# Mutating an antibody Fv against a plasmid maintenance system killer

The target was a plasmid maintenance system killer protein from a Chitinophagaceae bacterium: MITSITHKGLRKFYEEGDAALLDNRYLIKLEMIMSALDAITEEKDITALGKNIHKLKGNYEGYWSLNITGNLRMIFKFEKQNILNIDLVDYH

The starting Fv was: VH: QVQLVESGGGVVQPGGSLRLSCAASGFEFSDSPMHWVRQVPGKGLEWVAIISSRTNSKYYADSVQGRFTISRDNSKKTLFLRMNSLRAEDTAVYYCAKDLGIWLVLPYWGQGTLVTVSS VL: DIQMTQSPSTLSASVGDRVTITCRASQGIDDDLAWYQQKPGKAPKLLIYKADSLQSGVPSRFSGSGSGTEFTLTITSLQPEDFATYYCQQFYIGVTFGQGTKVEIK

The two are predicted to dock like this:
Amino acid sequence: MITSITHKGLRKFYEEGDAALLDNRYLIKLEMIMSALDAITEEKDITALGKNIHKLKGNYEGYWSLNITGNLRMIFKFEKQNILNIDLVDYH
Amino acid sequence: QVQLVESGGGVVQPGGSLRLSCAASGFEFSDSPMHWVRQVPGKGLEWVAIISSRTNSKYYADSVQGRFTISRDNSKKTLFLRMNSLRAEDTAVYYCAKDLGIWLVLPYWGQGTLVTVSS
Amino acid sequence: DIQMTQSPSTLSASVGDRVTITCRASQGIDDDLAWYQQKPGKAPKLLIYKADSLQSGVPSRFSGSGSGTEFTLTITSLQPEDFATYYCQQFYIGVTFGQGTKVEIK
Repeated sequence: MITSITHKGLRKFYEEGDAALLDNRYLIKLEMIMSALDAITEEKDITALGKNIHKLKGNYEGYWSLNITGNLRMIFKFEKQNILNIDLVDYH
Repeated sequence: QVQLVESGGGVVQPGGSLRLSCAASGFEFSDSPMHWVRQVPGKGLEWVAIISSRTNSKYYADSVQGRFTISRDNSKKTLFLRMNSLRAEDTAVYYCAKDLGIWLVLPYWGQGTLVTVSS
Repeated sequence: DIQMTQSPSTLSASVGDRVTITCRASQGIDDDLAWYQQKPGKAPKLLIYKADSLQSGVPSRFSGSGSGTEFTLTITSLQPEDFATYYCQQFYIGVTFGQGTKVEIK
């Protein structure tokens, strides 16, 4: 279950349906991913998302990274049964 | 088993309207995004619309934006496509479809219903 | 829009042959590609998703490969039931299908 979203644009989109701070090209993809994350209750559900997701290390202990495009990642923390601190990161 | 059955296709005049239905069974309908995809006879496939499960957000291909409306009735497990201002190029077999969850890929399709727009 | 171009448009082969179909994207799409089979009068059937992941219930003679702009579907031993039209589909930005490749059994 999603309990917090760090990214302001994604939070407005998820909570209010307001897409003004997001790239319109990816809205459907983001909607699908957010729906899948909200259904997660255990760690195996995350790994079942396939080869596009991996666990982070170091300062991001307990975080996961999901590839959205070649340079765009969604990161989040998994804690107990919850998805927290969802953020969008552009890796250039 | 996932089953999708479209109905409501037929012959209409240009500028006319038609409402398609898709009866769904074999999965938790209220938890699933649902899609319409069409295929012009003898041509390729075109994605038409999606309705999300959580927010009822609706997205349309540019070719139908402003003319078609996707909707759902979760209590009746039914997906709808209301088509207004129909044009000859809207002539196609219309399929409802269910995605794979996280990816915009379509493992489940109905049998399709034919819409013919002609004078 | 991302255009998907398939080759060949039509392919004739014998039972037992190895068949390869190519799909090209007009821009990089990572591995956001699926393959479908469609028989006359039937809806498309998903074969492969994420370029190389086999959908449940699909025979292991089907495989996919590629990333970026160039992708292939391979049938390692063509069976009589594999006569069909095959479509690729991208889902990197929106959804676009290729024009199809018709596989005919000699």

The site centred on a helical stretch from L27 to A36, where hydrophobic I28, M32 and I33 sat beside charged K29 and E31. Around it lay L49, the strand from L66 to T69, and loop residues including R25, K51 and G70.

All structures and binding effects here were predicted by computation, not measured. Numbering is sequential along each chain. Antibody residues carry VH or VL, and unlabelled residues are the target's. Each variant was built on, and compared with, the best design so far, called the reference.

## 1. VL F91K/Y92D

VL F91 grazed K29, while VL Y92 packed on T69 and hydrogen-bonded to K29 through its backbone. The variant scored below the reference. VL K91 took over the backbone bond and VL D92 still met T69, but the VL D31 salt bridge to K51 disappeared. Placing a lysine near K29 may also have been unfavourable.

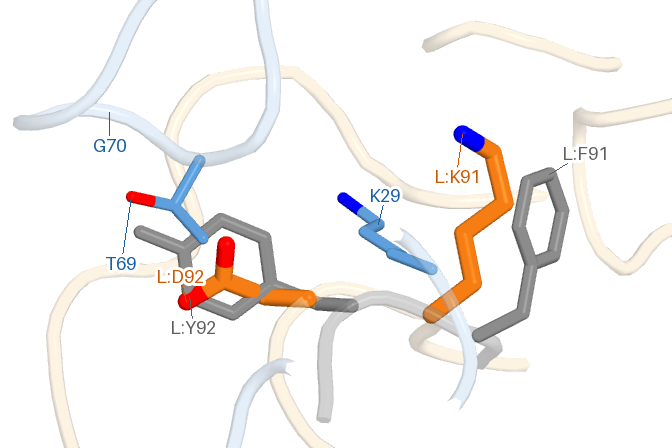
VL F91K/Y92D beside K29, T69 and G70, with old side chains gray, new ones orange and target residues blue. In every panel, a dashed line is a polar contact in that particular model; some don't hold up in repeat predictions, and the text doesn't count them.

## 2. VH G101D and VL K50L

VH G101 brushed M32, and the VL K50 backbone bonded to K51. This pair also scored lower. VH D101 found no steady partner and VL L50 lost the bond, so the charge added near a hydrophobic surface probably went uncompensated.

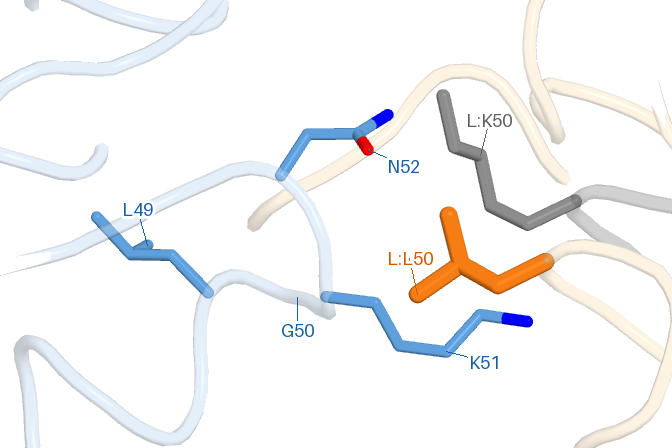
VL K50L near L49, G50, K51 and N52.

## 3. VH R54N/I102R

VH R54 lay against Y14 and S35 and formed a salt bridge with D38. VH I102 packed on I33, A36 and L49. The variant scored far below the reference. VH N54 lost the bridge and VH R102 kept only A36, suggesting that a charged group suited this hydrophobic patch poorly.

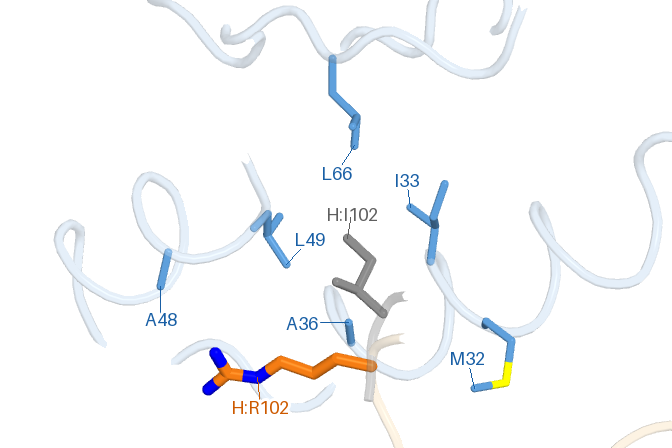
VH I102R among I33, A36, L49 and L66.

## 4. VH P33T/T55K/I102Q and VL Y92K

VH P33 rested on M32, VH T55 bonded to E31, VH I102 covered the hydrophobic patch, and VL Y92 met K29 and T69. Together the mutations scored far lower. VH K55 bonded to Y14 and E31, VH Q102 to the L49 backbone, and VL K92 to T69. These bonds apparently could not offset the packing lost on M32, I33 and A36.

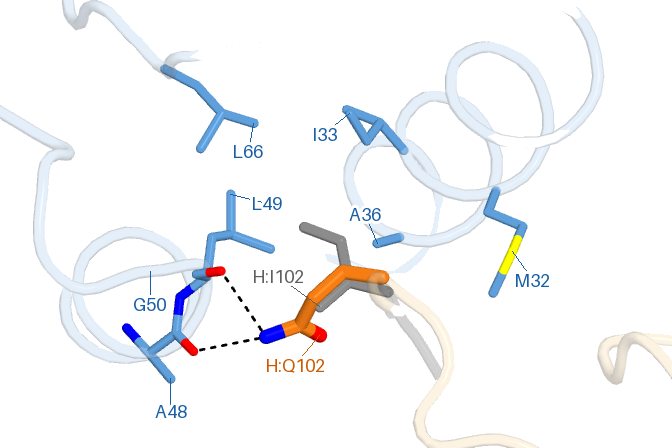
VH I102Q near I33, A36 and L49.

## 5. VH Y59T and VL D31K/G94N

VH Y59 packed on L27 and I28, VL D31 paired with K51, and VL G94 grazed R25. The result scored below the reference. The smaller VH T59 reached only I28, VL N94 added little, and VL K31 lost the salt bridge, as expected when an acid facing lysine becomes a base.

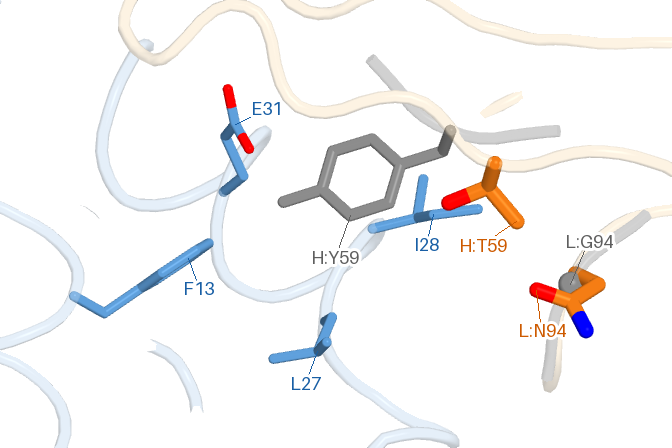
VH Y59T and VL G94N, with F13, L27, I28 and E31.

## 6. VH P33D/R54S/I102L and VL I93V

VH P33 touched M32, VH R54 reached D38, VH I102 sat on its patch, and VL I93 packed on R25 and Y26. This combination scored lower. VH L102 and VL V93 kept their partners, and VH S54 traded the salt bridge for a hydrogen bond to S35. That trade, or the acid of VH D33 beside M32, may have been the cost.

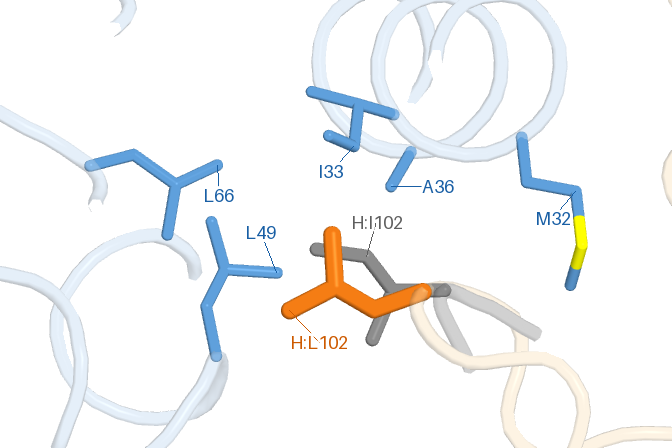
VH I102L against I33, A36 and L49.

## 7. VH R54T/T55A/S57F/I102E

VH R54 and VH T55 engaged D38 and E31 respectively, VH S57 skimmed E31, and VH I102 lay on I33, A36 and L49. The variant scored well below the reference, a large drop. VH F57 packed on F13, L27, I28 and E31, but VH T54 and VH A55 held nothing. VH E102 nearly lost touch with the target, again suggesting that the patch disfavoured charge.

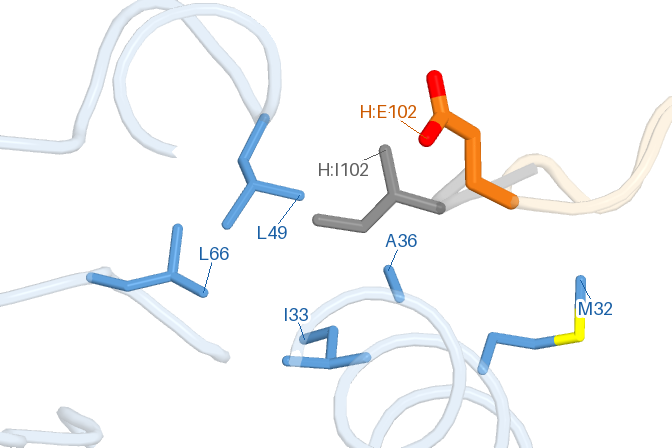
VH I102E near M32, I33, A36 and L49.

## 8. VH G101V/I102W

VH G101 offered only a light touch on M32, next to VH I102 on the patch. The variant scored level with the reference and was not kept. VH V101 packed on L49, while VH W102 spread over K29, M32, I33, L49, L66 and I68 and bonded to the L49 backbone. The patch evidently had room for a large ring. Loss of the VL D31 bridge to K51 may have cancelled any gain.

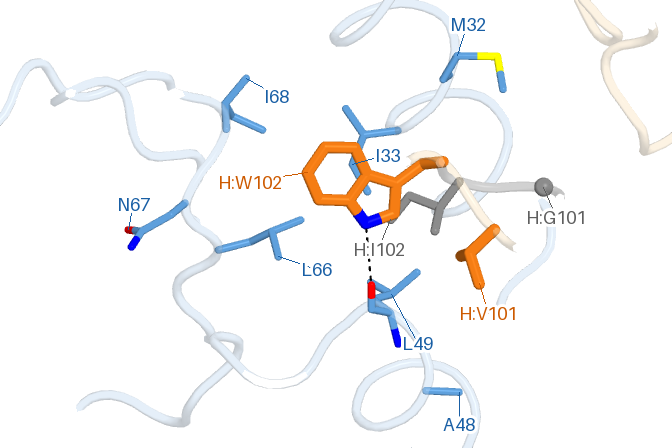
VH G101V/I102W among M32, I33, L49, L66 and I68.

## 9. VH T55P/Y59R and VL D30I/Y92R

VH T55 bonded to E31, VH Y59 covered L27 and I28, VL D30 bonded to the G70 backbone, and VL Y92 met K29 and T69. This set scored far below the reference. The complex could not be modelled reliably, so no contacts could explain the drop.

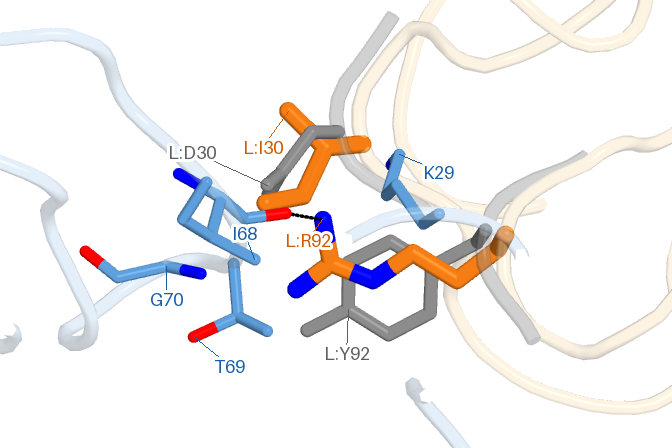
VL D30I/Y92R, with K29, I68, T69 and G70.

## 10. VH L104I and VL Y92H

VH L104 packed on I28 and M32, and VL Y92 engaged K29 and T69. The variant scored above the reference and replaced it. Both new residues kept those contacts. Nearby, VH W103 settled onto K29 and I33, and VH S57 replaced VH T55 in bonding to E31. Subtle repacking may have helped, though neither mutation was tested alone.

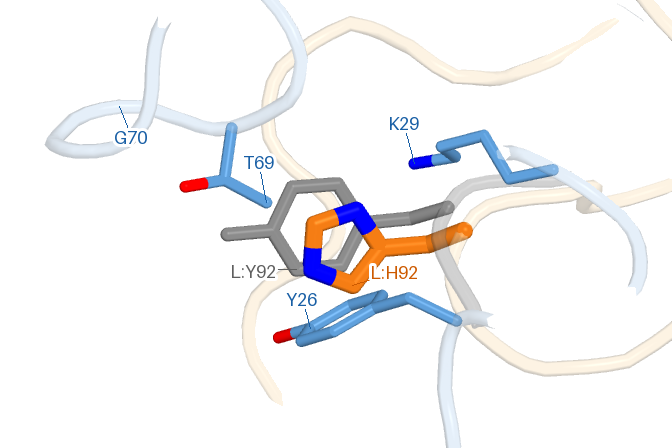
VL Y92H beside Y26, K29, T69 and G70.

## 11. VH S57H/Y59R and VL S53D/I93T

VH S57 bonded to E31, VH Y59 packed on L27, I28 and E31, VL S53 grazed K51, and VL I93 touched R25 and Y26. The variant scored about the same as the reference, which stayed. VH H57 added bonds to the F13 and Y14 backbones, VH R59 retained L27 and I28, and VL D53 paired with K51. These gains were perhaps balanced by VL T93 leaving Y26, VH R54 leaving Y14 and VH W103 leaving I33.

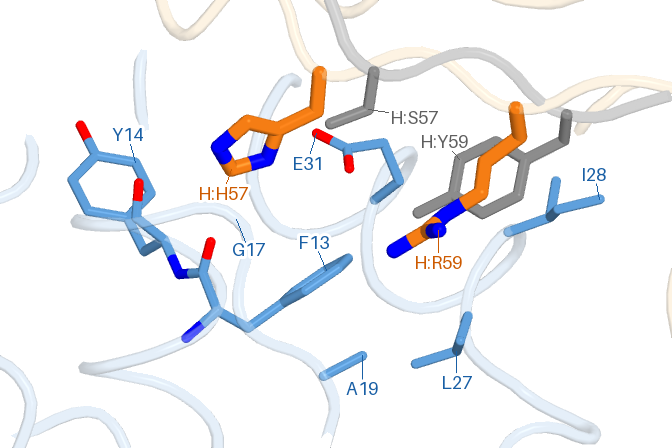
VH S57H/Y59R near F13, Y14, L27, I28 and E31.

## 12. VH R54S/I102R

In this reference, VH R54 bonded to and packed on Y14, and VH I102 reached I33, A36, L49 and L66. The pair scored far lower. VH S54 bonded to S35. VH R102 bonded to the A48 and L49 backbones but gave up I33, A36 and L66, while VH W103 slipped off K29 and I33. Hydrogen bonds again seemed a poor substitute for hydrophobic packing here.

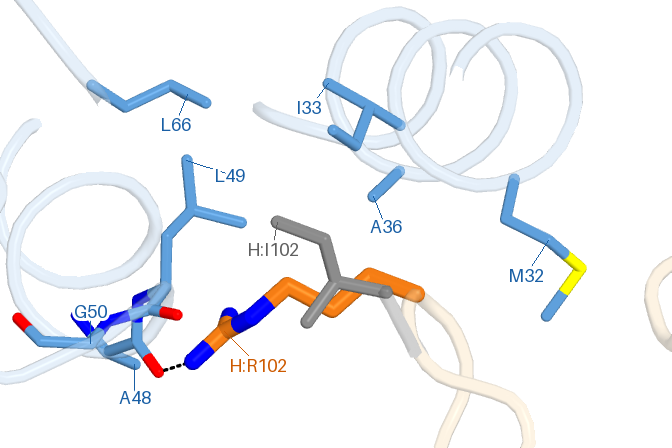
VH I102R beside I33, A36, A48, L49 and L66.

## 13. VH S52R/Y59W/G101Q and VL G94M

VH S52 packed on E31, and VH Y59 on L27, I28 and E31. VH G101 grazed M32 and A36, and VL G94 grazed R25. The variant scored far below the reference. Yet VH R52 bonded to E31 and S35, VH W59 reached F13, and VL M94 packed on I28, although VH Q101 only brushed M32. The contacts did not explain so large a fall; crowding by bulkier side chains was one possibility.

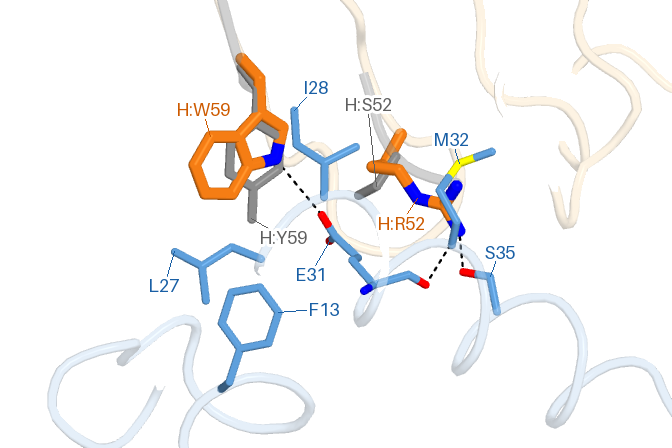
VH S52R/Y59W, with F13, L27, I28, E31, M32 and S35.

## 14. VH P33N/S52I/R54G

VH P33 rested on M32, VH S52 on E31 and VH R54 on Y14. Scoring above the reference, this variant took its place. VH N33 and VH G54 made little or no contact, but VH I52 packed on both E31 and M32. VH S53 gained a bond to S35, as did VH T55 and VH Y59 to E31. Glycine may have let the loop settle while isoleucine took over covering M32. The arginine was dispensable in this setting, so its loss need not explain the earlier drops.

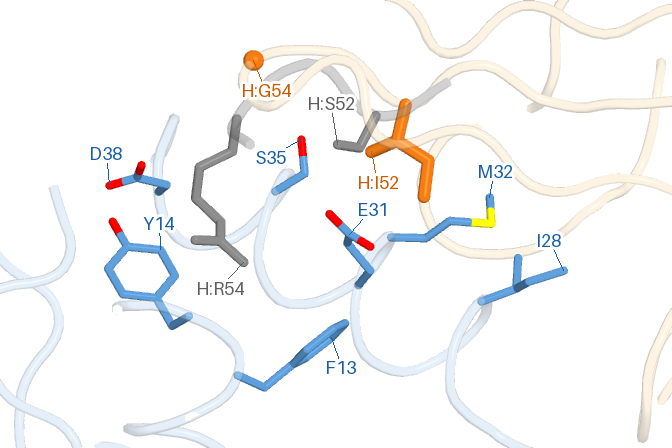
VH S52I/R54G near Y14, E31, M32, S35 and D38.

## 15. VH G101Q and VL F91Y/I93V/V95A

VH G101 brushed M32, VL F91 brushed K29, VL I93 packed on R25 and Y26, and VL V95 had no steady contact. The variant scored above the reference and was kept. VH Q101 now packed on A36 and L49, whereas VL Y91 and VL A95 added no contacts and VL V93 retained only R25. The glutamine's packing was a plausible cause, but it was not isolated, and the same mutation had failed to reach L49 in variant 13.

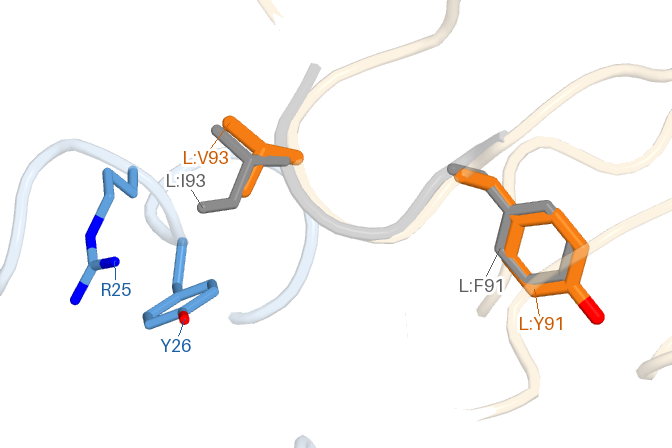
VL F91Y/I93V, with R25 and Y26.

## The final design

Variant 15 was the best overall, scoring far above the start with a confidently predicted interface. It carried VH P33N/S52I/R54G/G101Q/L104I and VL F91Y/Y92H/I93V/V95A.

Final sequence: VH: QVQLVESGGGVVQPGGSLRLSCAASGFEFSDSNMHWVRQVPGKGLEWVAIIISGTNSKYYADSVQGRFTISRDNSKKTLFLRMNSLRAEDTAVYYCAKDLQIWIVLPYWGQGTLVTVSS VL: DIQMTQSPSTLSASVGDRVTITCRASQGIDDDLAWYQQKPGKAPKLLIYKADSLQSGVPSRFSGSGSGTEFTLTITSLQPEDFATYYCQQYHVGATFGQGTKVEIK

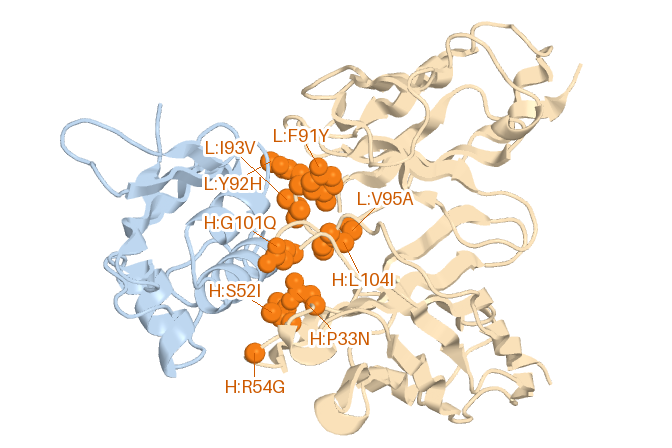
The final complex, with the target pale blue, the binder pale orange and the mutated side chains as orange spheres.

## What this target wants

The predictions favoured a hydrophobic core: VH I50, VH I52 and VH I104 around M32, VH Y59 over L27 and I28, and VH I102 on I33, L49 and L66. VH Q101 extended the cover to A36, and VH W103 lay against K29.

At the rim, they favoured hydroxyl groups, with VH T55, VH S57 and VH Y59 bonding to E31, VH S53 to S35 and VL S53 to K51. VL D32 supplied an acid for K29, while VL D30 and VL H92 held the region around T69 and G70.

The clearest thing to avoid was a charged or polar side chain at VH 102: every variant with one scored far lower, though always alongside other mutations. Variants with a charge at VL 92 or an acid at VH 33 or VH 101 also fared poorly. Extra contacts alone did not ensure better predicted binding, and the gains came from variants that kept the hydrophobic core and added no charge.